Engineer: The site is a patch of methionines and branched hydrocarbon side chains with charged and polar groups around it, so a binder has to cover a greasy surface while accommodating its rim. The target is the biotin/lipoyl attachment protein, or one domain of it, and the binder is a nanobody.

Target sequence: MTVSIQMAGNLWKVHVKAGDQIEKGQEVAILESMKMEIPIVADRSGIVKEVKKKEGDFVNEGDVLLELSNSTQ

Starting nanobody: QVQLQESGGGLVQAGGSLRLSCAASGSISRNTVMGWYRQAPGKQRELVAVIFRGRSGSADSVKGRFTISRDNAKNTVYLQMDSLRPEDTAVYYCNAIILGDTVEKYWGQGTQVTVSS

Backbone model:
Amino acid sequence: MTVSIQMAGNLWKVHVKAGDQIEKGQEVAILESMKMEIPIVADRSGIVKEVKKKEGDFVNEGDVLLELSNSTQ
Amino acid sequence: QVQLQESGGGLVQAGGSLRLSCAASGSISRNTVMGWYRQAPGKQRELVAVIFRGRSGSADSVKGRFTISRDNAKNTVYLQMDSLRPEDTAVYYCNAIILGDTVEKYWGQGTQVTVSS
Repeated sequence: MTVSIQMAGNLWKVHVKAGDQIEKGQEVAILESMKMEIPIVADRSGIVKEVKKKEGDFVNEGDVLLELSNSTQ
Repeated sequence: QVQLQESGGGLVQAGGSLRLSCAASGSISRNTVMGWYRQAPGKQRELVAVIFRGRSGSADSVKGRFTISRDNAKNTVYLQMDSLRPEDTAVYYCNAIILGDTVEKYWGQGTQVTVSS
């Protein structure tokens, strides 16, 4: 399960780390696009297994930001 | 749940102006990112302007020439295009990204803008 980037921009802040529990609708990062701060919001709940991008990275729509744990799957 | 309909495209001479409209059939909230994209033949679709929570911006390629705006009362987003150039020729798409418990993305069907020299 993943949380993906919704539009192109620079990844300004990441609020979560591996091991964190996240909830649907939670702001997990901030994207900077055209000098605007746009929230990246989780569309599913879960435990963060890995954060796939770093603050400062340029990211494209569809890039994976978070990989979520699935303990039995 | 949200339908987007673009209008205002057409044929215009270089140096001219055109205003595109994007009417939304559902409510657009503070958590909705509205944008204009364009796609020329053989090229990838590119973001040209975005508006979110009263702030707006445009791509470097159209900076100073294209302005996005929003009329909440009419549930409509505009793209004012000035000083048009032949390289602005493309299909222009309106996009909405609704940031709620889920992330929902909606696209319009597109409107053709053709700039002749």

How do they meet?

Analyst: Every structure and every shift in binding here comes from prediction, with nothing measured. Numbering is sequential along each chain, with no antibody scheme. The binder's L47, V50 and R55 lie against the target's M34 or M36, while its V33, F52 and L99 cover target I38, P39 and V41. From CDR3, I97, V103 and K105 meet target Q6, with I97 also reaching M7 and K105 pairing with E61.

Engineer: The first design combines I51L in CDR2 with D101K in CDR3. I51 grazes target M36, and D101 skims target K24, G25, A42 and D43. How does it fare?

Analyst: It scores above the start and becomes the current lead, carrying both replacements forward. The new residues keep the same faint contacts. Removing a negative charge near target D43 may help, but neither replacement can take the credit alone.

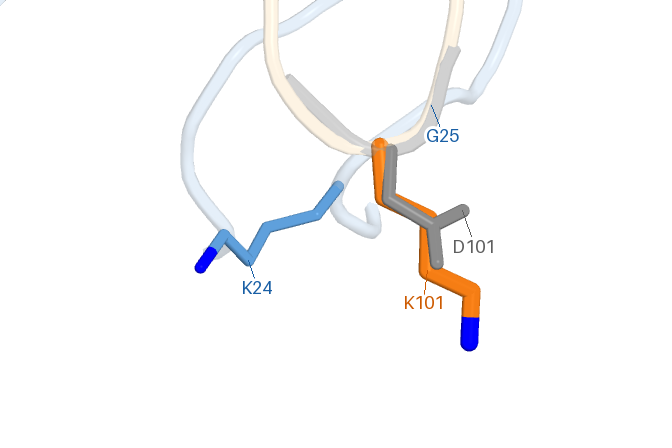
D101K beside target K24 and G25, with the old side chain gray, the new one orange and target residues blue. Dashes in these pictures mark polar contacts in a single prediction; the discussion ignores those that don't recur across predictions.

Engineer: What about V50L with R55F, both in CDR2? In the current lead, V50 rests against target M7, M34 and M36, and R55 only brushes M36.

Analyst: That design scores below the lead. L50 keeps the same partners and F55 settles onto M36, so more hydrophobic contact does not ensure a gain. Either crowding at 50 or losing the arginine could be responsible.

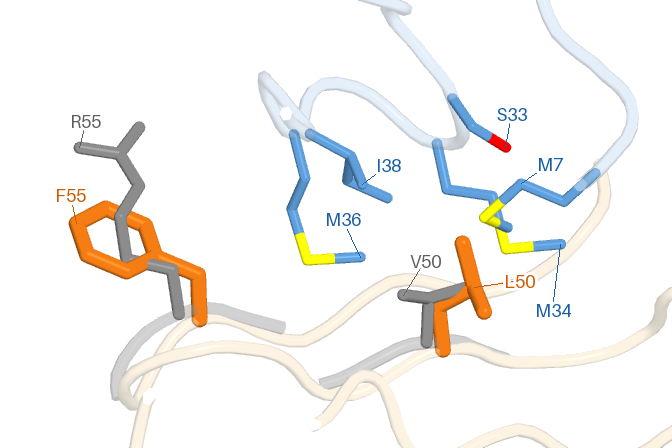
V50L and R55F with target M7, S33, M34, M36 and I38.

Engineer: Take G57S in CDR2 with G100A in CDR3. G57 lies lightly by target M34 and M36, and G100 by target G25 and V41.

Analyst: The pair scores level with the lead and is not kept. S57 meets M34 and hydrogen-bonds to its backbone, A100 stays peripheral, and binder V103 gains contact with target D43. The new hydrogen bond may only repay the cost of displacing water.

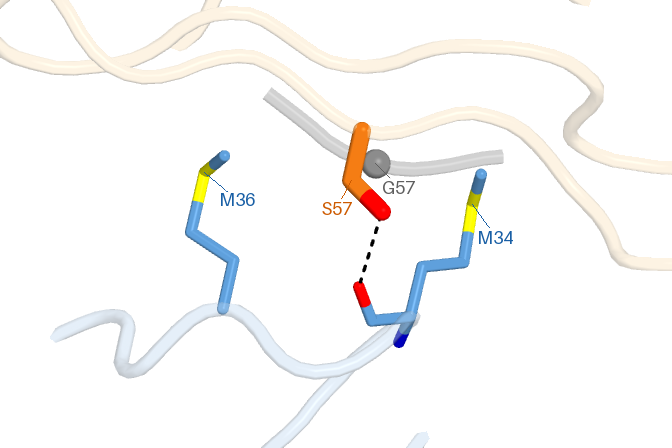
G57S near target M34 and M36.

Engineer: And S56T in CDR2 with L99I in CDR3? S56 hardly reaches target M36, whereas L99 sits on target P39 and V41.

Analyst: There is no appreciable change, so the lead stands. T56 remains marginal and I99 covers the same residues as leucine. An aliphatic side chain of equal size seems to do the same job.

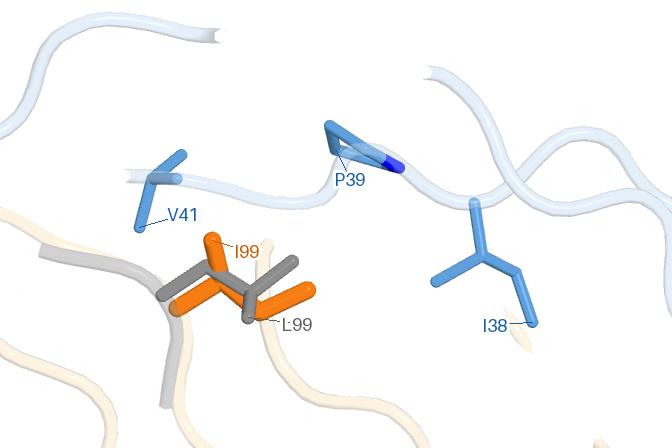
L99I with target I38, P39 and V41.

Engineer: K101N removes the charge from the CDR3 residue that skims target K24, G25, A42 and D43. What follows?

Analyst: It scores about even with the lead, which keeps K101. Asparagine makes the same glancing contacts, so a positive charge appears unnecessary here. The earlier gain could reflect losing aspartate or introducing L51.

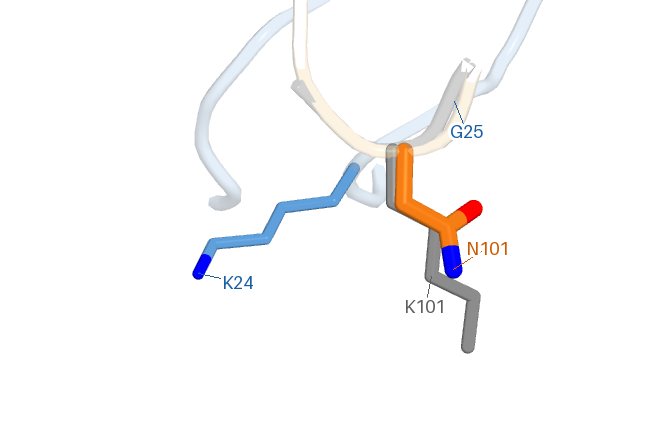
K101N beside target K24 and G25.

Engineer: How does V50I do, at the valine lying against target M7, M34 and M36?

Analyst: It ties with the lead and is left aside. Isoleucine retains those partners and adds target S33. There seems to be room for another carbon on this branched side chain, but little reward for it.

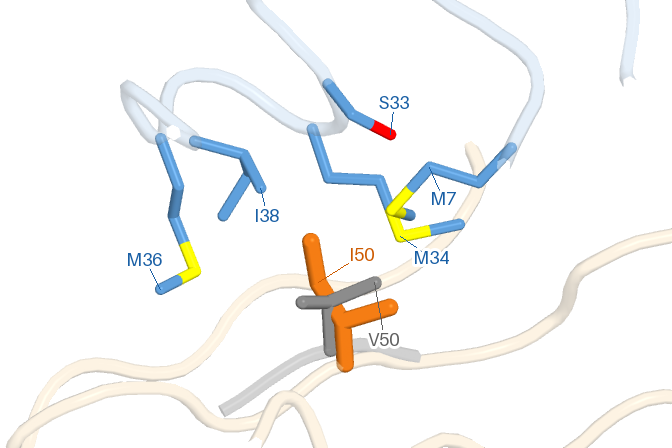
V50I among target M7, S33, M34, M36 and I38.

Engineer: What does S56T do by itself, at the serine grazing target M36?

Analyst: The design scores on a par with the lead, so serine stays. Threonine is just as loosely engaged with M36, and its extra methyl probably buries little surface.

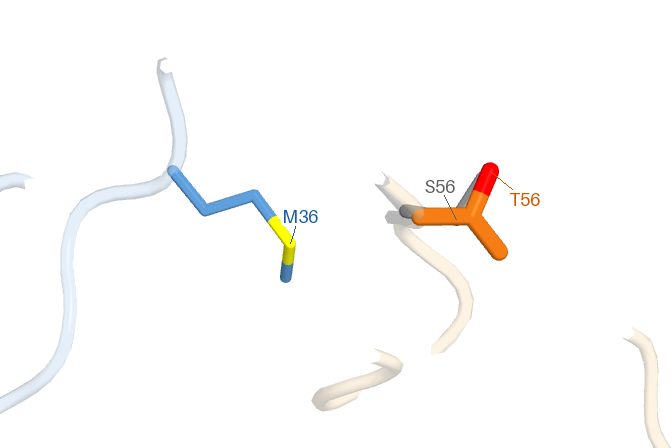
S56T near target M36.

Engineer: Consider K105N in CDR3. The lysine lies along target Q6, hydrogen-bonds to its backbone and forms a salt bridge with target E61.

Analyst: This one scores below the lead. Asparagine loses both the hydrogen bond and the salt bridge, leaving only faint contact with Q6 and E61. Lysine probably suits the spot because it has the length to reach that backbone and the charge to complement the glutamate.

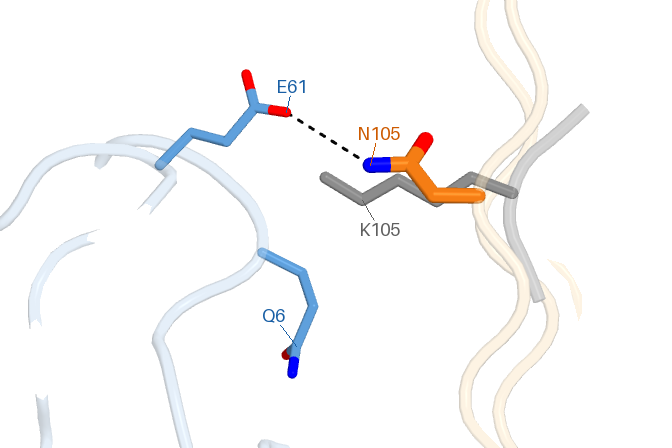
K105N with target Q6 and E61.

Engineer: What happens with G57P, where the CDR2 glycine only brushes target M34 and M36?

Analyst: It scores far below the lead. Proline presses against both methionines and binder F52 gains M36, but binder K105 loses its packing against target Q6. Since the design containing S57 holds level, the likely trouble is proline's ring, which restricts the backbone and may shift how the nanobody sits.

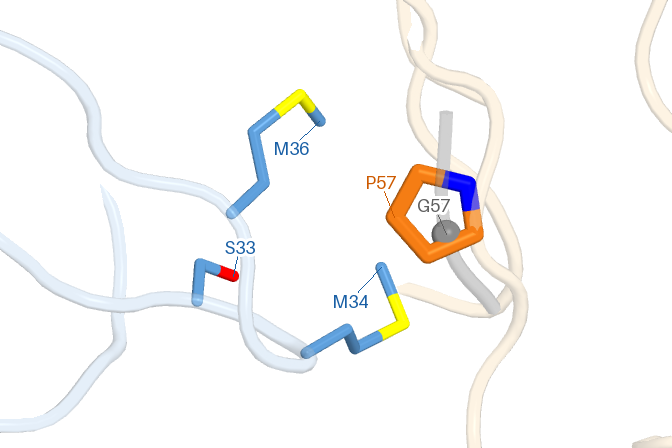
G57P with target S33, M34 and M36.

Engineer: L99Y puts an aromatic ring in place of the CDR3 leucine covering target P39 and V41. Where does that land?

Analyst: Far below the lead. Tyrosine keeps both partners, adds target I38 and hydrogen-bonds to the P39 backbone. Binder V103 gains target V41, while K105 again stops packing against Q6. The larger side chain may fit only by displacing the rest of CDR3.

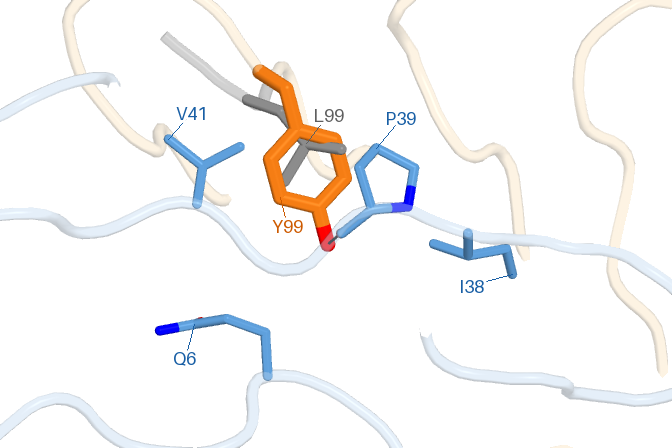
L99Y with target Q6, I38, P39 and V41.

Engineer: And A59V in CDR2, where alanine just reaches target M34?

Analyst: Valine scores below the lead, although it makes fuller contact with M34. That contact does not explain the drop, though a branched side chain might crowd this stretch of CDR2.

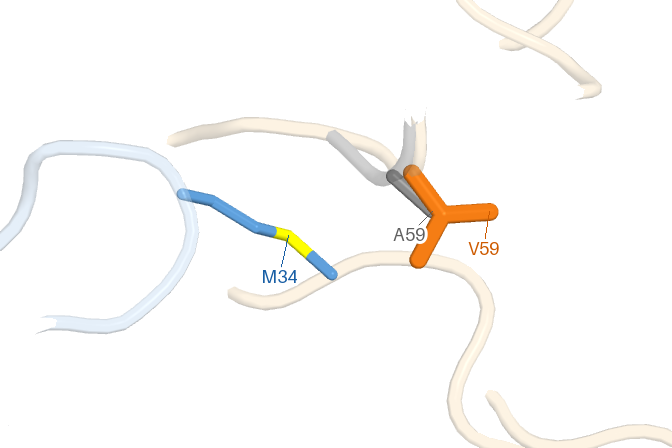
A59V beside target M34.

Engineer: Next door, S58 also has only a light touch on target M34. How does S58W compare?

Analyst: It scores below the lead. Tryptophan engages M34 no more closely than serine does, so the large ring brings no evident new packing. The contacts leave the reason for the loss unclear.

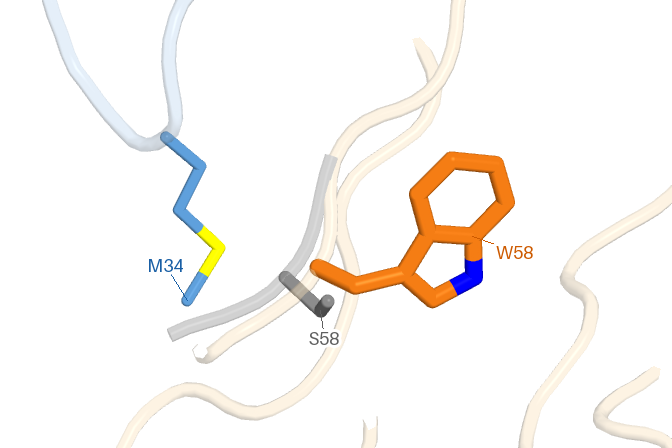
S58W near target M34.

Engineer: What of L99F, another replacement for the leucine on target P39 and V41?

Analyst: The design scores below the lead, though by less than the tyrosine version. Phenylalanine keeps V41 and reaches target Q6 and I38, but gives up P39. Both rings do poorly, which suggests a shape mismatch beyond anything tyrosine's hydroxyl does.

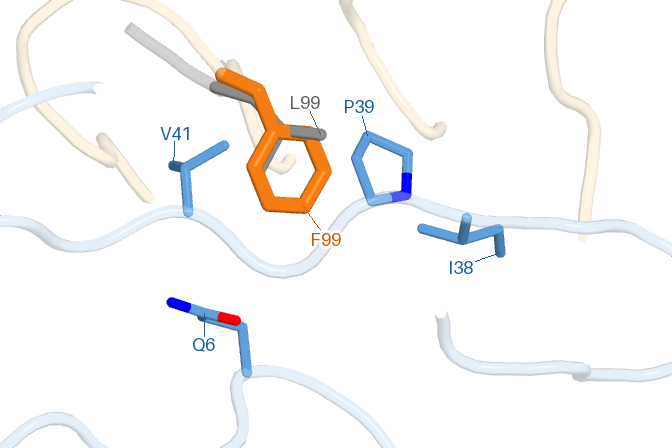
L99F with target Q6, I38, P39 and V41.

Engineer: Take F52L in CDR2 together with I97A in CDR3. F52 lies across target I38 and P39, and I97 contacts target M7.

Analyst: Together they score far below the lead, and the complex has no reliably predicted arrangement, so new contacts cannot be described. Shrinking two hydrophobic side chains plausibly removes too much packing, but their shares cannot be separated.

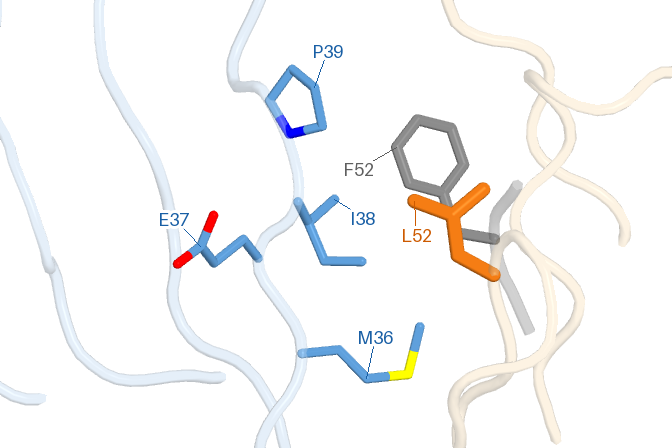
F52L with target M36, E37, I38 and P39.

Engineer: L99K brings a flexible, charged chain to the leucine's place over target P39 and V41. What is the outcome?

Analyst: Lysine scores below the lead. It hydrogen-bonds to target Q6 and the P39 backbone and keeps V41, but loses the packing against P39. Those bonds may not repay the cost of partly burying a charge. Across these designs, the position seems to prefer a compact aliphatic side chain.

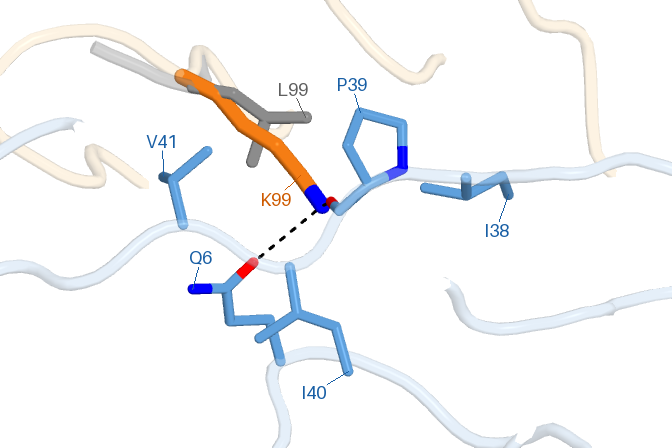
L99K with target Q6, I38, P39, I40 and V41.

Engineer: How about R55I alone, at the CDR2 arginine that brushes target M36?

Analyst: It scores below the lead, even though isoleucine sits more snugly on M36. The design containing F55 also falls, so this edge position may suit a flexible, water-friendly residue better than a hydrophobic one. The contacts themselves do not show why.

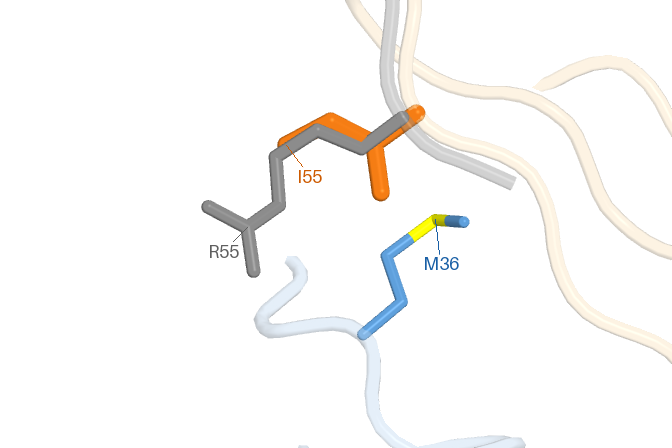
R55I beside target M36.

Engineer: I97L moves the branch point of the CDR3 side chain that contacts target M7. What does that do?

Analyst: It scores above the lead and takes over as the current lead. Leucine touches target Q6 as well as M7, and binder V103 gains target D43. Branching farther from the backbone may fit this spot better. That is tentative, since I97 also reaches Q6 in the starting design, and the D43 contact appears with G57S and G100A without any gain.

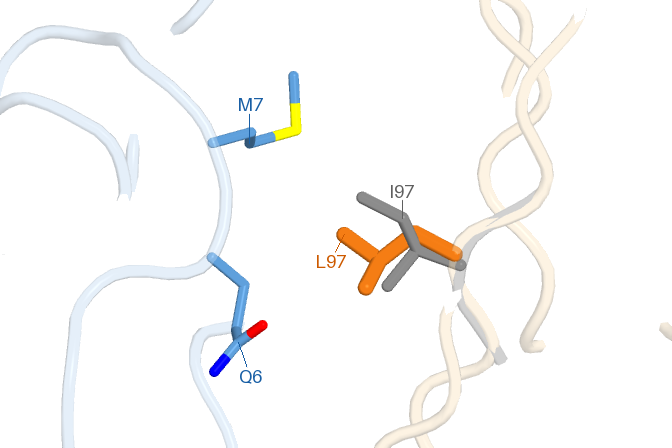
I97L with target Q6 and M7.

Engineer: On that lead, what about V33G in CDR1 with F52E in CDR2? V33 touches target I38, and F52 covers I38 and P39.

Analyst: The combination scores far below the lead, with the binder's placement too uncertain to assign contacts. Glycine removes a side chain and glutamate brings charge to a nonpolar patch, so either could be costly. Both designs that replace F52 fall sharply, but each carries another replacement too.

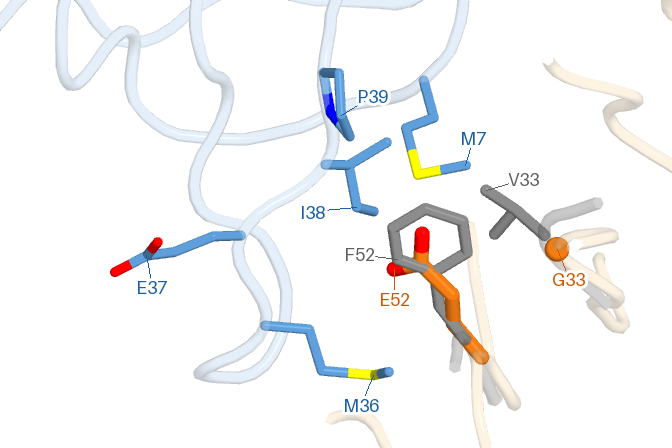
F52E and V33G with target M7, M36, E37, I38 and P39.

Engineer: And T102S in CDR3, where threonine has no consistent contact with the target?

Analyst: It scores much the same as the lead, so T102 stays. Serine grazes target K24, probably too lightly to matter.

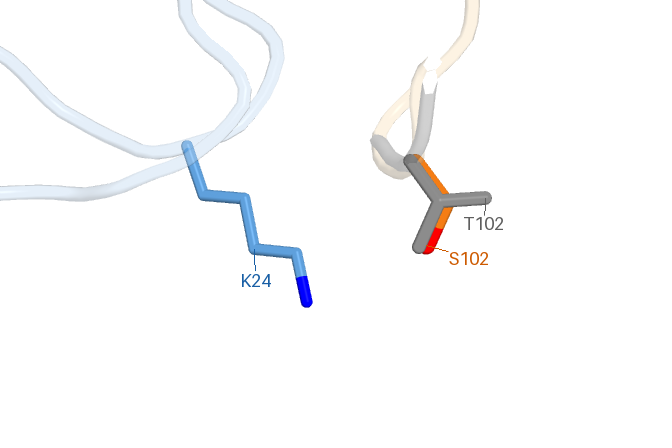
T102S near target K24.

Engineer: Which design is best overall?

Analyst: The one carrying I51L, I97L and D101K. It scores far above the start, and its interface is predicted with confidence.

Final nanobody: QVQLQESGGGLVQAGGSLRLSCAASGSISRNTVMGWYRQAPGKQRELVAVLFRGRSGSADSVKGRFTISRDNAKNTVYLQMDSLRPEDTAVYYCNALILGKTVEKYWGQGTQVTVSS

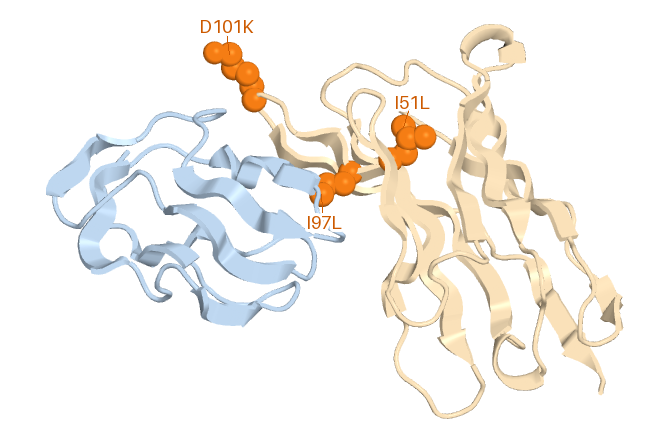
The whole final complex, with the target pale blue, the binder pale orange and the side chains that differ from the start as orange spheres.

Engineer: So what does this target want from a binder?

Analyst: The predictions favor a hydrophobic face of closely matched side chains. Leucine is preferred over isoleucine at binder position 97, against target Q6 and M7. Position 99 suits leucine or isoleucine over target P39 and V41, and position 50 suits valine or isoleucine by the methionines. Binder V33 and F52 cover target I38 and look worth preserving, although the evidence comes only from paired replacements. Binder L47 and V103 also contribute contacts but are never varied.

At the rim, the predictions favor lysine at binder position 105 for the target's Q6 backbone and E61, and keeping arginine at 55. With L51 present, position 101 takes lysine or asparagine equally well, and 56 and 102 accept serine or threonine. They disfavor aromatic rings or lysine at 99, proline at 57, tryptophan at 58, valine at 59 and isoleucine at 55. Several of those add contacts yet weaken predicted binding, so fit appears to matter more here than extra contact.